# Shaping a nanobody against a thioredoxin-like protein

The target is a thioredoxin-like fold domain-containing protein from a Gammaproteobacteria bacterium.

Target sequence: MVKRRKWKTPMAAAGLALWLVLGRASALPQALDLAAEAAQARRDCVPLLLEFATTSCEWCQLLEREVLDPTRRNPDYRSRAHMRKLLLDGDRMLRDFDGSLTAPQHLAARYRVELTPTVLFLDTEGQELAERLVGVGLLDFYGAYLDRSLEQAAKALRETGRCAAAGPVSSGPAGADAPPAAGAD

Starting nanobody, numbered sequentially rather than by an antibody scheme: EVQLVESGGGLVQAGGSLRLSCAASGFTGSISLMTWYRQAPGKEREWVAAITSSGSSNYADSVKGRFTISRDNSKNTVYLQMNSLKPEDTAVYYCNVFYETENLLSRLYWGQGTQVTVSS

Predicted starting complex, target first:
């Protein structure tokens, strides 16, 4: 008995061609661990941008493809926001900002999200920093509304010092602003 | 016209069971998420359970193991089987649905509620 089953190698080129033909779907990464996502946003001192979406929401998919994902990939925006998606009809538990497990529907109830897409701008504890964006409105103007809310959120982060433990509120020697006087926050 | 009608509420003794139904009508598109909430007197409305179009379910900690959510897609109806009921389950129970509109947004619609009263 000398021969073994010797089969042709599979068509690897066909697999590559299929991948290229499909192209890369442009979508925001899902947030399944808000505590971890908030920790990343805190290290970078940027707001956490959460899009609330559903799997069948075509305007969510369009907004993600045409605006949110290109913005996330833009090097000029990497230092402006940590951008993630939360699926309201997802079937997985999430880790909440406090590390406890929760359902995506419970998070939507907390933020009173009743329409998708809805975009929130959050600090590392899940508090809203800027005007939320509800629906899409006129898609051509969405980028301007997004920029305005990101500017508001960045300003709020600087004023509260929540993105750094030793920032304006300083945790060194209990000195200036740790916890600071009201004027320092 | 879009309508959600809850039924099955009533008075039951602690330890008992009730089955709530919520029938959705007037929807012409897909319903991606069907959810139960409740509101006790003097309290804020709280989430209870949800079920996706694929049949995956999630529950609030306070009801996990006692309540079961299910749906019948052919009837656009969501159910809440409530077992081992406690007085703290006393509330008005509301269903809601996320519904994809003609402009392809998803919107949340609410029912009018059904009263559940659990006596000790």
């Amino acid at each position: 008995m000398v021969k073994r089953r010797k089969w042709k190698t599979p068509m690897a080129a066909a697999g590559l061609a299929l991948w290229l033909v499909l192209g890369r779907a442009s979508a925001l990464p899902q947030a399944l661990d808000l505590a971890a996502e908030a920790a990343q946003a805190r290290r970078d001192c940027v707001p956490l941008l959460l899009e609330f979406a559903t799997t069948s929401c075509e305007w969510c998919q369009l907004l993600e493809r045409e605006v949110l994902d290109p913005t996330r990939r833009n090097p000029d925006y990497r230092s402006r926001a940590h951008m993630r998606k939360l699926l309201l009809d997802g079937d997985r538990m999430l880790r909440d900002f406090d590390g406890s497990l929760t359902a995506p529907q419970h998070l939507a109830a907390r933020y009173r999200v009743e329409l998708t897409p809805t975009v929130l701008f959050l600090d590392t504890e899940g508090q809203e920093l800027a005007e939320r964006l509800v629906g899409v409105g006129l898609l051509d103007f969405y980028g301007a509304y997004l920029d305005r809310s990101l500017e508001q959120a960045a300003k709020a982060l600087r004023e509260t010092g929540r993105c750094a433990a030793a920032g304006p509120v300083s945790s060194g020697p209990a000195g200036a602003d740790a916890p600071p006087a009201a004027g320092a926050d | 016209e879009v309508q959600l009608v809850e039924s099955g509420g009533g008075l039951v003794q602690a330890g008992g069971s009730l089955r709530l139904s919520c029938a959705a009508s007037g929807f012409t598109g897909s319903i991606s998420l069907m959810t139960w909430y409740r509101q006790a007197p003097g309290k804020e409305r709280e989430w209870v359970a949800a079920i996706t179009s694929s049949g995956s379910s999630n529950y609030a900690d306070s009801v996990k193991g006692r309540f079961t959510i299910s749906r019948d897609n052919s009837k656009n109806t969501v159910y809440l089987q409530m077992n081992s009921l406690k007085p703290e389950d006393t509330a008005v129970y509301y269903c809601n649905v996320f519904y994809e509109t003609e402009n392809l947004l998803s919107r949340l619609y609410w029912g009018q509620g059904t009263q559940v009263t659990v006596s000790s």

All structures and binding outcomes here are computational predictions, and none has been measured.

## CDR1 and CDR3

Does S32V raise, lower or preserve predicted binding? The binder's S32, in CDR1, rests against target D89.

It raises predicted binding, and this candidate becomes the parent sequence, the best design so far and the base for further mutations. V32 keeps the contact and also reaches target T54, while binder N58 gains a hydrogen bond to target Q105. The branched valine probably fills this space better than serine.

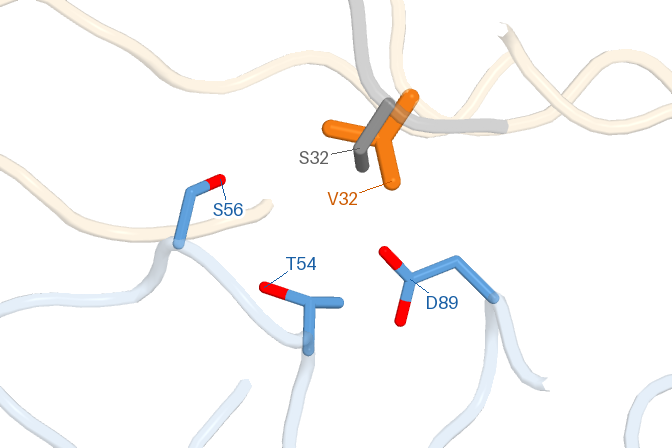
S32V beside target T54, S56 and D89, with the old side chain gray, the new one orange and target residues blue. Only one of the repeated predictions is pictured each time, with dashes for its possible hydrogen bonds; the text goes by what most predictions agree on, which may be fewer bonds.

If the binder carried L105Q and L108M, would its modelled binding get stronger? In CDR3, L105 lies against target W59 and L115, while L108 touches target E114 and pairs with its backbone.

Yes, it is predicted to strengthen, and both mutations are kept. Binder Q105 touches only target W59, and M108 retains the leucine's contacts. Binder F98 gains packing against target T54 and T116 as S106 loses contacts there. This rearrangement may help, but neither mutation can be credited alone.

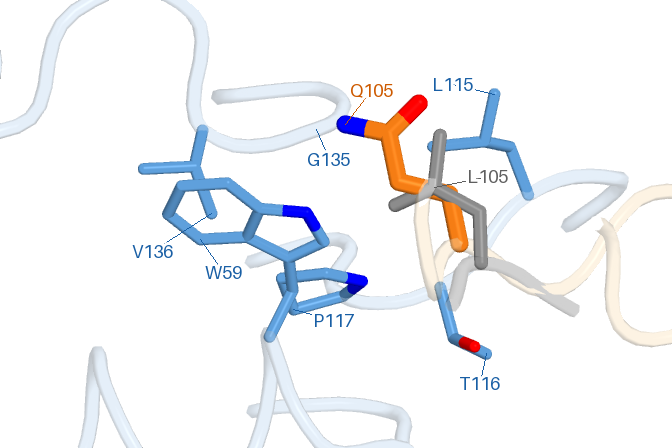
L105Q near target W59, L115 and T116.

## CDR2 and CDR3

Is predicted binding lost with L33N, A50F, S106T and R107M? Binder L33 and A50 both touch target Q105, S106 shares a backbone hydrogen bond with target T116, and R107 grazes target E114 and L115.

Yes, predicted binding declines, so the parent sequence stays. N33 bonds to the backbone of target L88, F50 reaches target M93 and A103, T106 adds hydrogen bonds to target T54 and T116, and M107 leans on target L115. However, binder V32 and W47 lose some packing, so the new contacts may come at the expense of the existing fit.

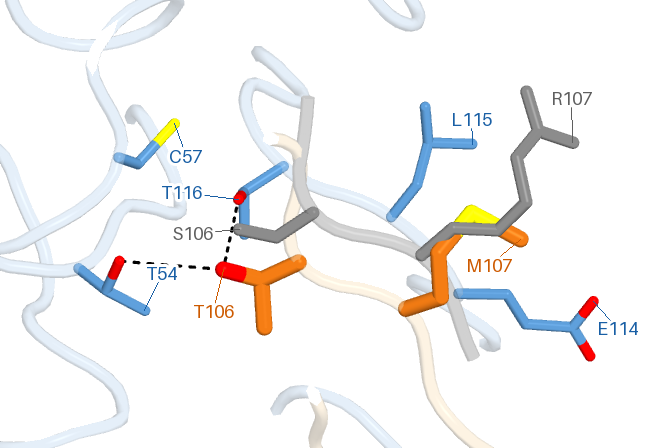
S106T and R107M with target T54, E114, L115 and T116.

Do N58F, E102G, Q105Y and S106A make the modelled association less stable? Binder N58 touches target A103 and bonds to target Q105, while E102 has no steady partner. The binder's own Q105 touches target W59, and S106 pairs with the backbone of target T116.

No, the association is predicted to become more stable, and all four carry forward. F58 spreads across target D91, M93, A103 and Q105, and Y105 spans target W59 and L115. A106 keeps the backbone bond and nestles against target T116, while G102 stays free. Binder T52 and S54 gain hydrogen bonds to target D91. The two rings plausibly bury more nonpolar surface, though their effects are not isolated.

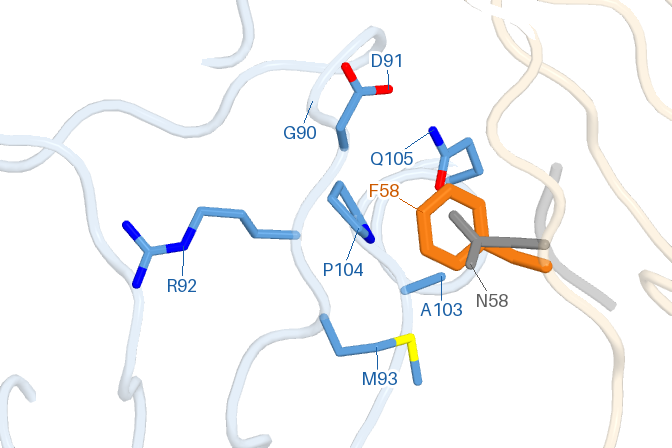
N58F among target D91, M93, A103 and Q105.

Do A50K, S54G, F58W and L104P raise, lower or preserve predicted binding? Binder A50 touches target Q105, S54 bonds to target D91, and F58 covers the patch around target M93. Binder L104 meets target E58 and W59 through packing and backbone hydrogen bonds.

They lower it sharply in the prediction, and the candidate is dropped. No reliable bound arrangement emerges, so contacts cannot explain why. Lysine or tryptophan might crowd the interface, and proline cannot donate a backbone hydrogen bond.

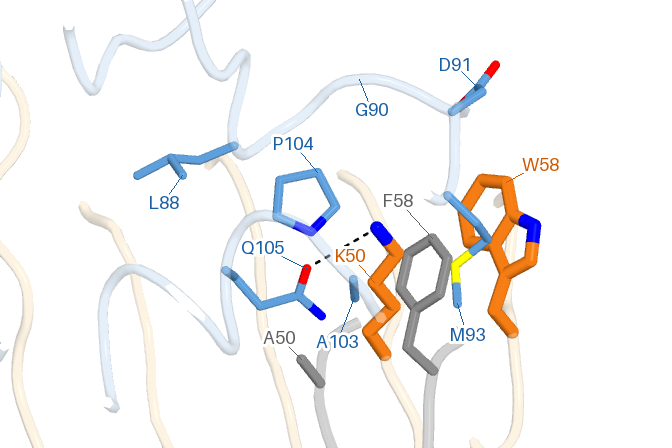
F58W and A50K with target D91, M93, A103 and Q105.

If the binder carried F58Y alone, would its predicted binding get stronger? The F58 ring lies across target D91, M93, A103 and Q105.

No, it is expected to weaken instead, so F58 stays. Tyrosine keeps those contacts and adds a hydrogen bond to the backbone of target D91, but binder W47 loses touch with target Q105. The new bond may not repay the cost of stripping water from the hydroxyl and making room for it.

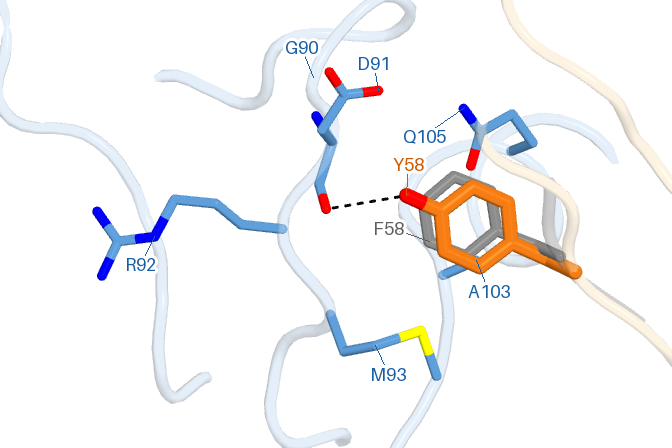
F58Y beside target D91, M93, A103 and Q105.

## The base of CDR3 and its neighbours

Is modelled binding lost with F98I and E100P? Binder F98 sits against target L88 and E114, and E100 forms hydrogen bonds with target T54, S56 and the backbone of C57.

Yes, modelled binding falls steeply, and neither is kept. I98 reaches only target L88, and P100 has no lasting contact. Losing the ring and losing the polar network could both contribute.

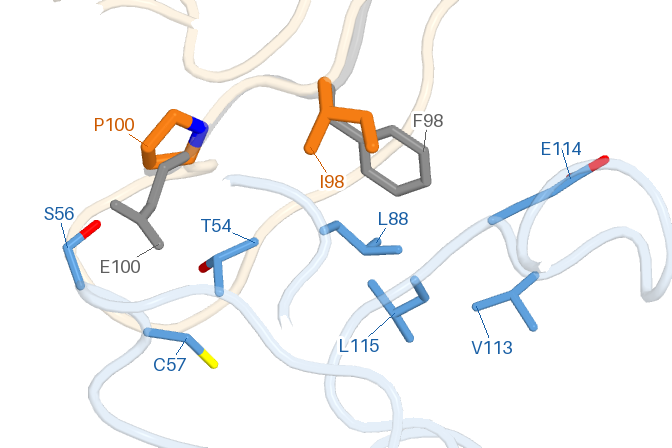
F98I and E100P with target T54, S56, C57, L88 and E114.

Do S56D and F98L make the computed association less stable? The binder's S56, in CDR2, touches and bonds to target D91, while F98 bridges target L88 and E114.

Yes, it is predicted to be far less stable, and the parent sequence stands. D56 puts a negative charge beside target D91, L98 loses target E114, and the binder shifts, bringing its E100 near target D89, another acid. Charge repulsion and reduced packing are both likely causes.

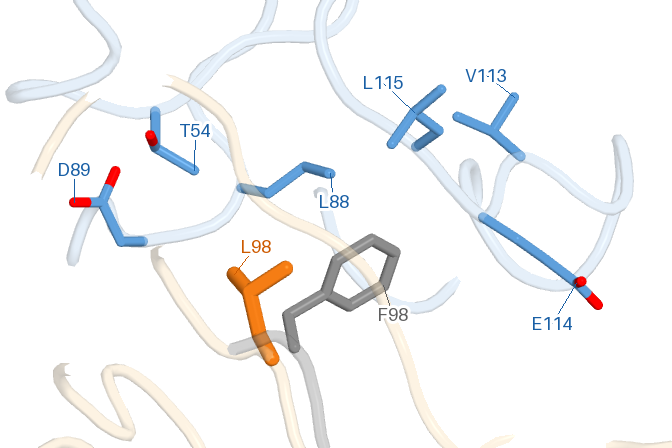
F98L near target L88, V113 and E114.

Do E100N and L104W raise, lower or preserve expected binding? Binder E100 bonds to target T54, S56 and C57, and L104 runs alongside target E58 and W59.

They lower expected binding and are set aside. N100 bonds only to target S56, whereas W104 keeps the leucine's contacts. This suggests that the shorter, neutral asparagine cannot sustain the network, though tryptophan may also carry a cost.

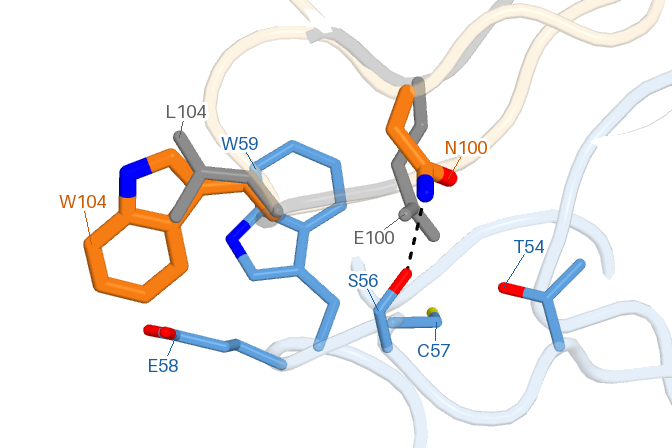
L104W and E100N with target T54, S56, E58 and W59.

If the binder carried V32G and S56D, would its modelled binding get stronger? In the parent sequence, V32 now only brushes target T54 and D89, and binder S56 bonds to target D91.

No, it is predicted to weaken greatly, and both are discarded. G32 skims target D89 and D91, and D56 finds no steady partner. The binder shifts, and its W47 and A50 lose packing on the target helix containing Q105. Both candidates with S56D shift and fare badly, which hints at repulsion from target D91, although that mutation never appears alone.

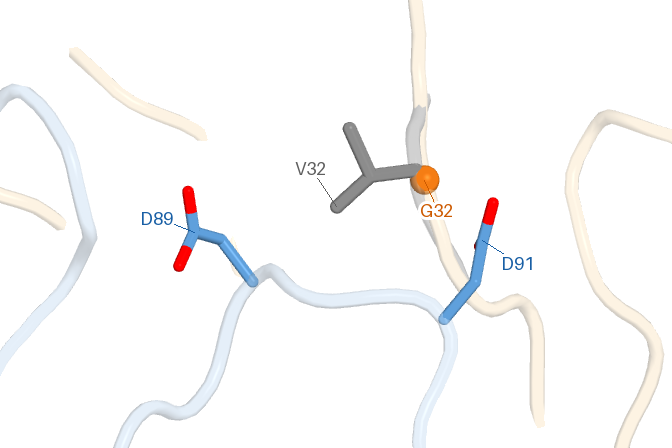
V32G near target D89 and D91, with the old binder laid onto the new pose.

Is predicted binding lost with V32S, F58G, E100Q and N103Q? Binder V32 lightly touches target T54 and D89, and F58 covers the target's M93 patch. Binder E100 bonds to target T54, S56 and C57, and N103 touches target E58 and pairs with its backbone.

Yes, predicted binding drops heavily, leaving the parent sequence in place. Q100 and Q103 keep the same partners, and S32 bonds to the backbone of target D89. But G58 scarcely reaches target M93, and the binder moves. Removal of the ring is the likeliest cause among the four.

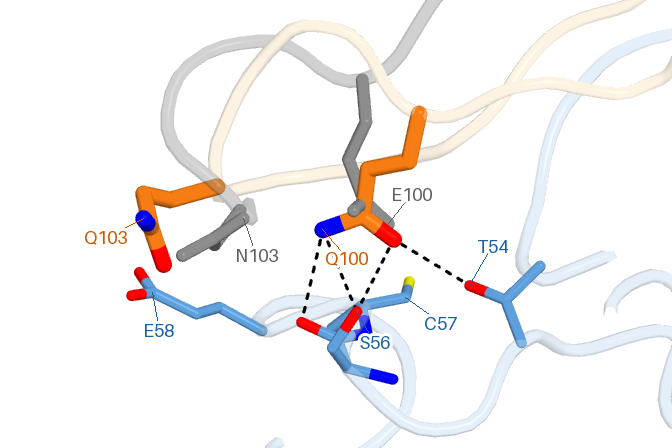
E100Q and N103Q with target T54, S56, C57 and E58.

Do L33S and F98W make the modelled association less stable? Binder L33 touches target Q105, and F98 rests on target L88 and E114.

No, the modelled association becomes more stable, and both enter the parent sequence. S33 still touches target Q105, while W98 spans target L88, V113, E114, L115 and T116. Binder Y37 gains a hydrogen bond to target H106, though W47 and A50 lose some packing. The larger ring probably covers this largely nonpolar surface better, perhaps with the smaller serine making room.

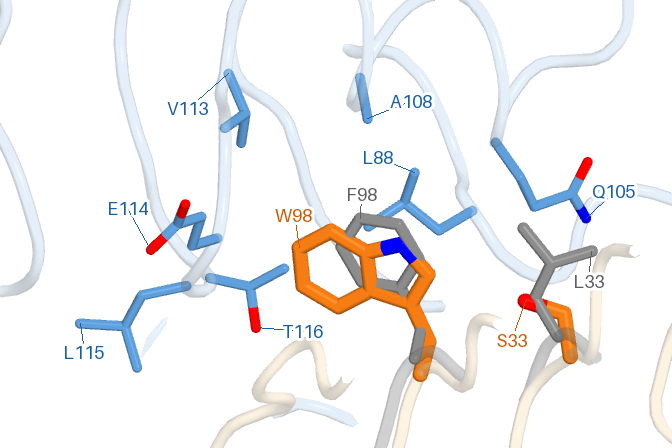
F98W and L33S near target L88, Q105 and V113 to T116, with the old binder laid onto the new pose.

## Around the tip of CDR3

Does N103G raise, lower or preserve predicted binding? Binder N103 lies against target E58 and shares a backbone hydrogen bond with it.

It roughly preserves predicted binding, and the parent sequence is unchanged. G103 loses the packing but keeps the backbone bond, so the side chain seems to add little.

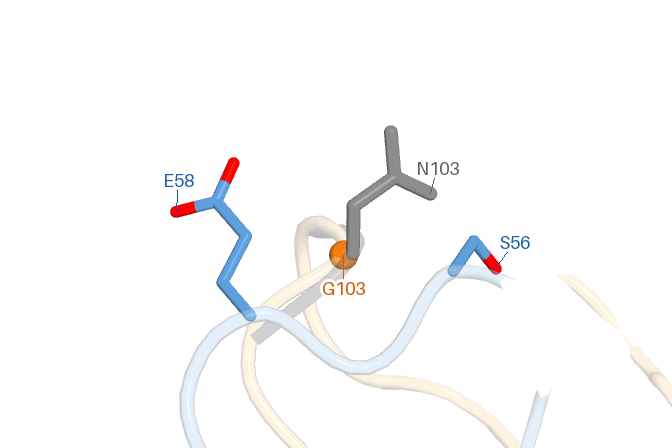
N103G beside target S56 and E58.

If the binder carried N103G and L104K, would its computed binding get stronger? Both original residues touch target E58 and bond to its backbone, and L104 also pairs with the backbone of target W59.

No, it is expected to stay about the same, and neither is adopted. The backbone bonds persist, and K104 leans on target W59 in place of E58. A positive charge near that glutamate brings no evident benefit.

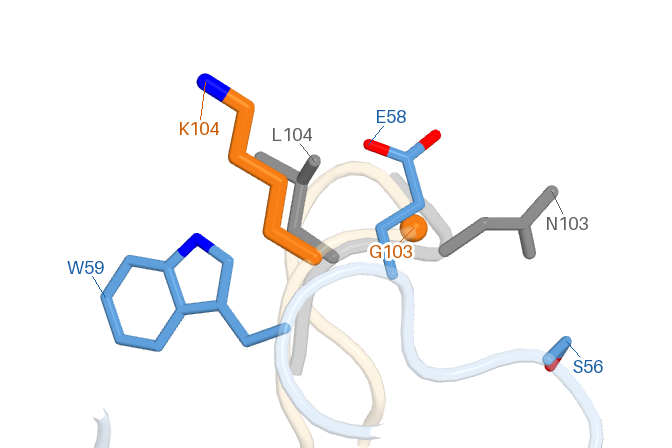
L104K and N103G with target S56, E58 and W59.

Is modelled binding lost with S33P, A50I, L104Y and Y109F? Binder S33 touches target Q105, A50 grazes target A103 and Q105, L104 pairs with target E58 and W59, and Y109 has no steady contact.

Yes, modelled binding declines, and the candidate is dropped. P33 adds contacts with target L88 and D89, and Y104 adds packing against target W59, while I50 and F109 change little. Binder S56 loses its hold on target D91, W47 leaves target A103, and E100 nears the like-charged target D89. These indirect changes may explain the decline.

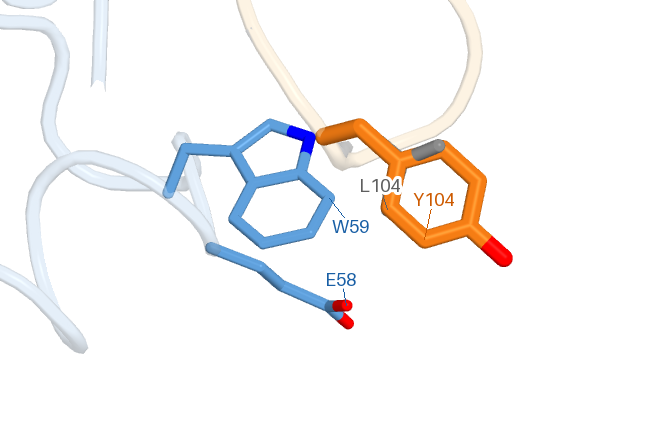
L104Y beside target E58 and W59.

Do T101F and L104K make the predicted association less stable? Binder T101 has no lasting contact, while L104 touches target E58 and bonds to the backbones of E58 and W59.

No, predicted stability is about the same, and the parent sequence is retained. F101 finds no steady partner, and K104 again keeps the backbone bonds and touches target W59. A ring apparently offers little where it has nothing to cover.

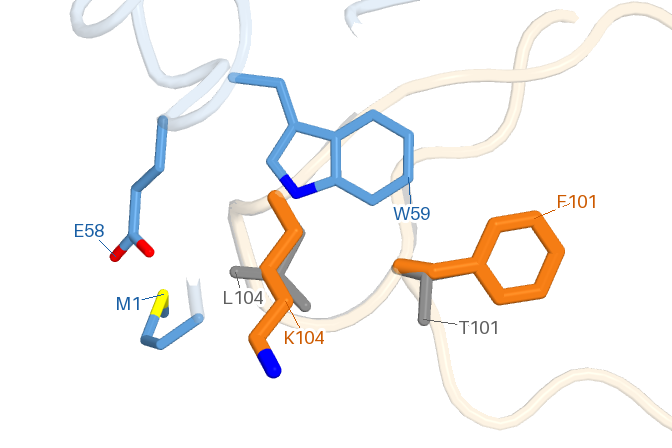
L104K and T101F with target M1, E58 and W59.

## The whole interface

The best design carries S32V, L33S, N58F, F98W, E102G, L105Y, S106A and L108M, and is predicted to bind far better than the starting nanobody, with a confidently modelled interface.

Final sequence: EVQLVESGGGLVQAGGSLRLSCAASGFTGSIVSMTWYRQAPGKEREWVAAITSSGSSFYADSVKGRFTISRDNSKNTVYLQMNSLKPEDTAVYYCNVWYETGNLYARMYWGQGTQVTVSS

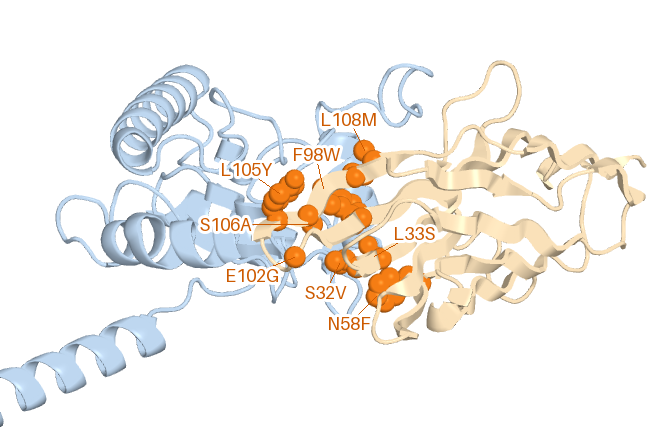
The final complex, with the target pale blue, the binder pale orange and side chains that differ from the start as orange spheres.

The predictions favor aromatic rings over the target's nonpolar patches: binder F58 on target M93 and A103, W98 between target L88 and V113 to T116, and Y105 on target W59 and L115. Each arrives with other mutations, so its individual share is uncertain. Single mutations do favor valine over serine at binder position 32, and phenylalanine over tyrosine at 58.

They also favor small, neutral hydrogen-bonding side chains at binder positions 54 and 56, facing target D91, and a long polar one such as E100, reaching target T54 and S56. CDR3 pairs its backbone with target E58, W59, E114 and T116, and binder positions 101, 103 and 104 tolerate some variation while that pairing holds.

The changes to avoid, judging mostly from combined mutations, are an acid facing target D91, loss of the ring at binder position 58 or 98, a shorter side chain at 100, and proline at 33, 100 or 104.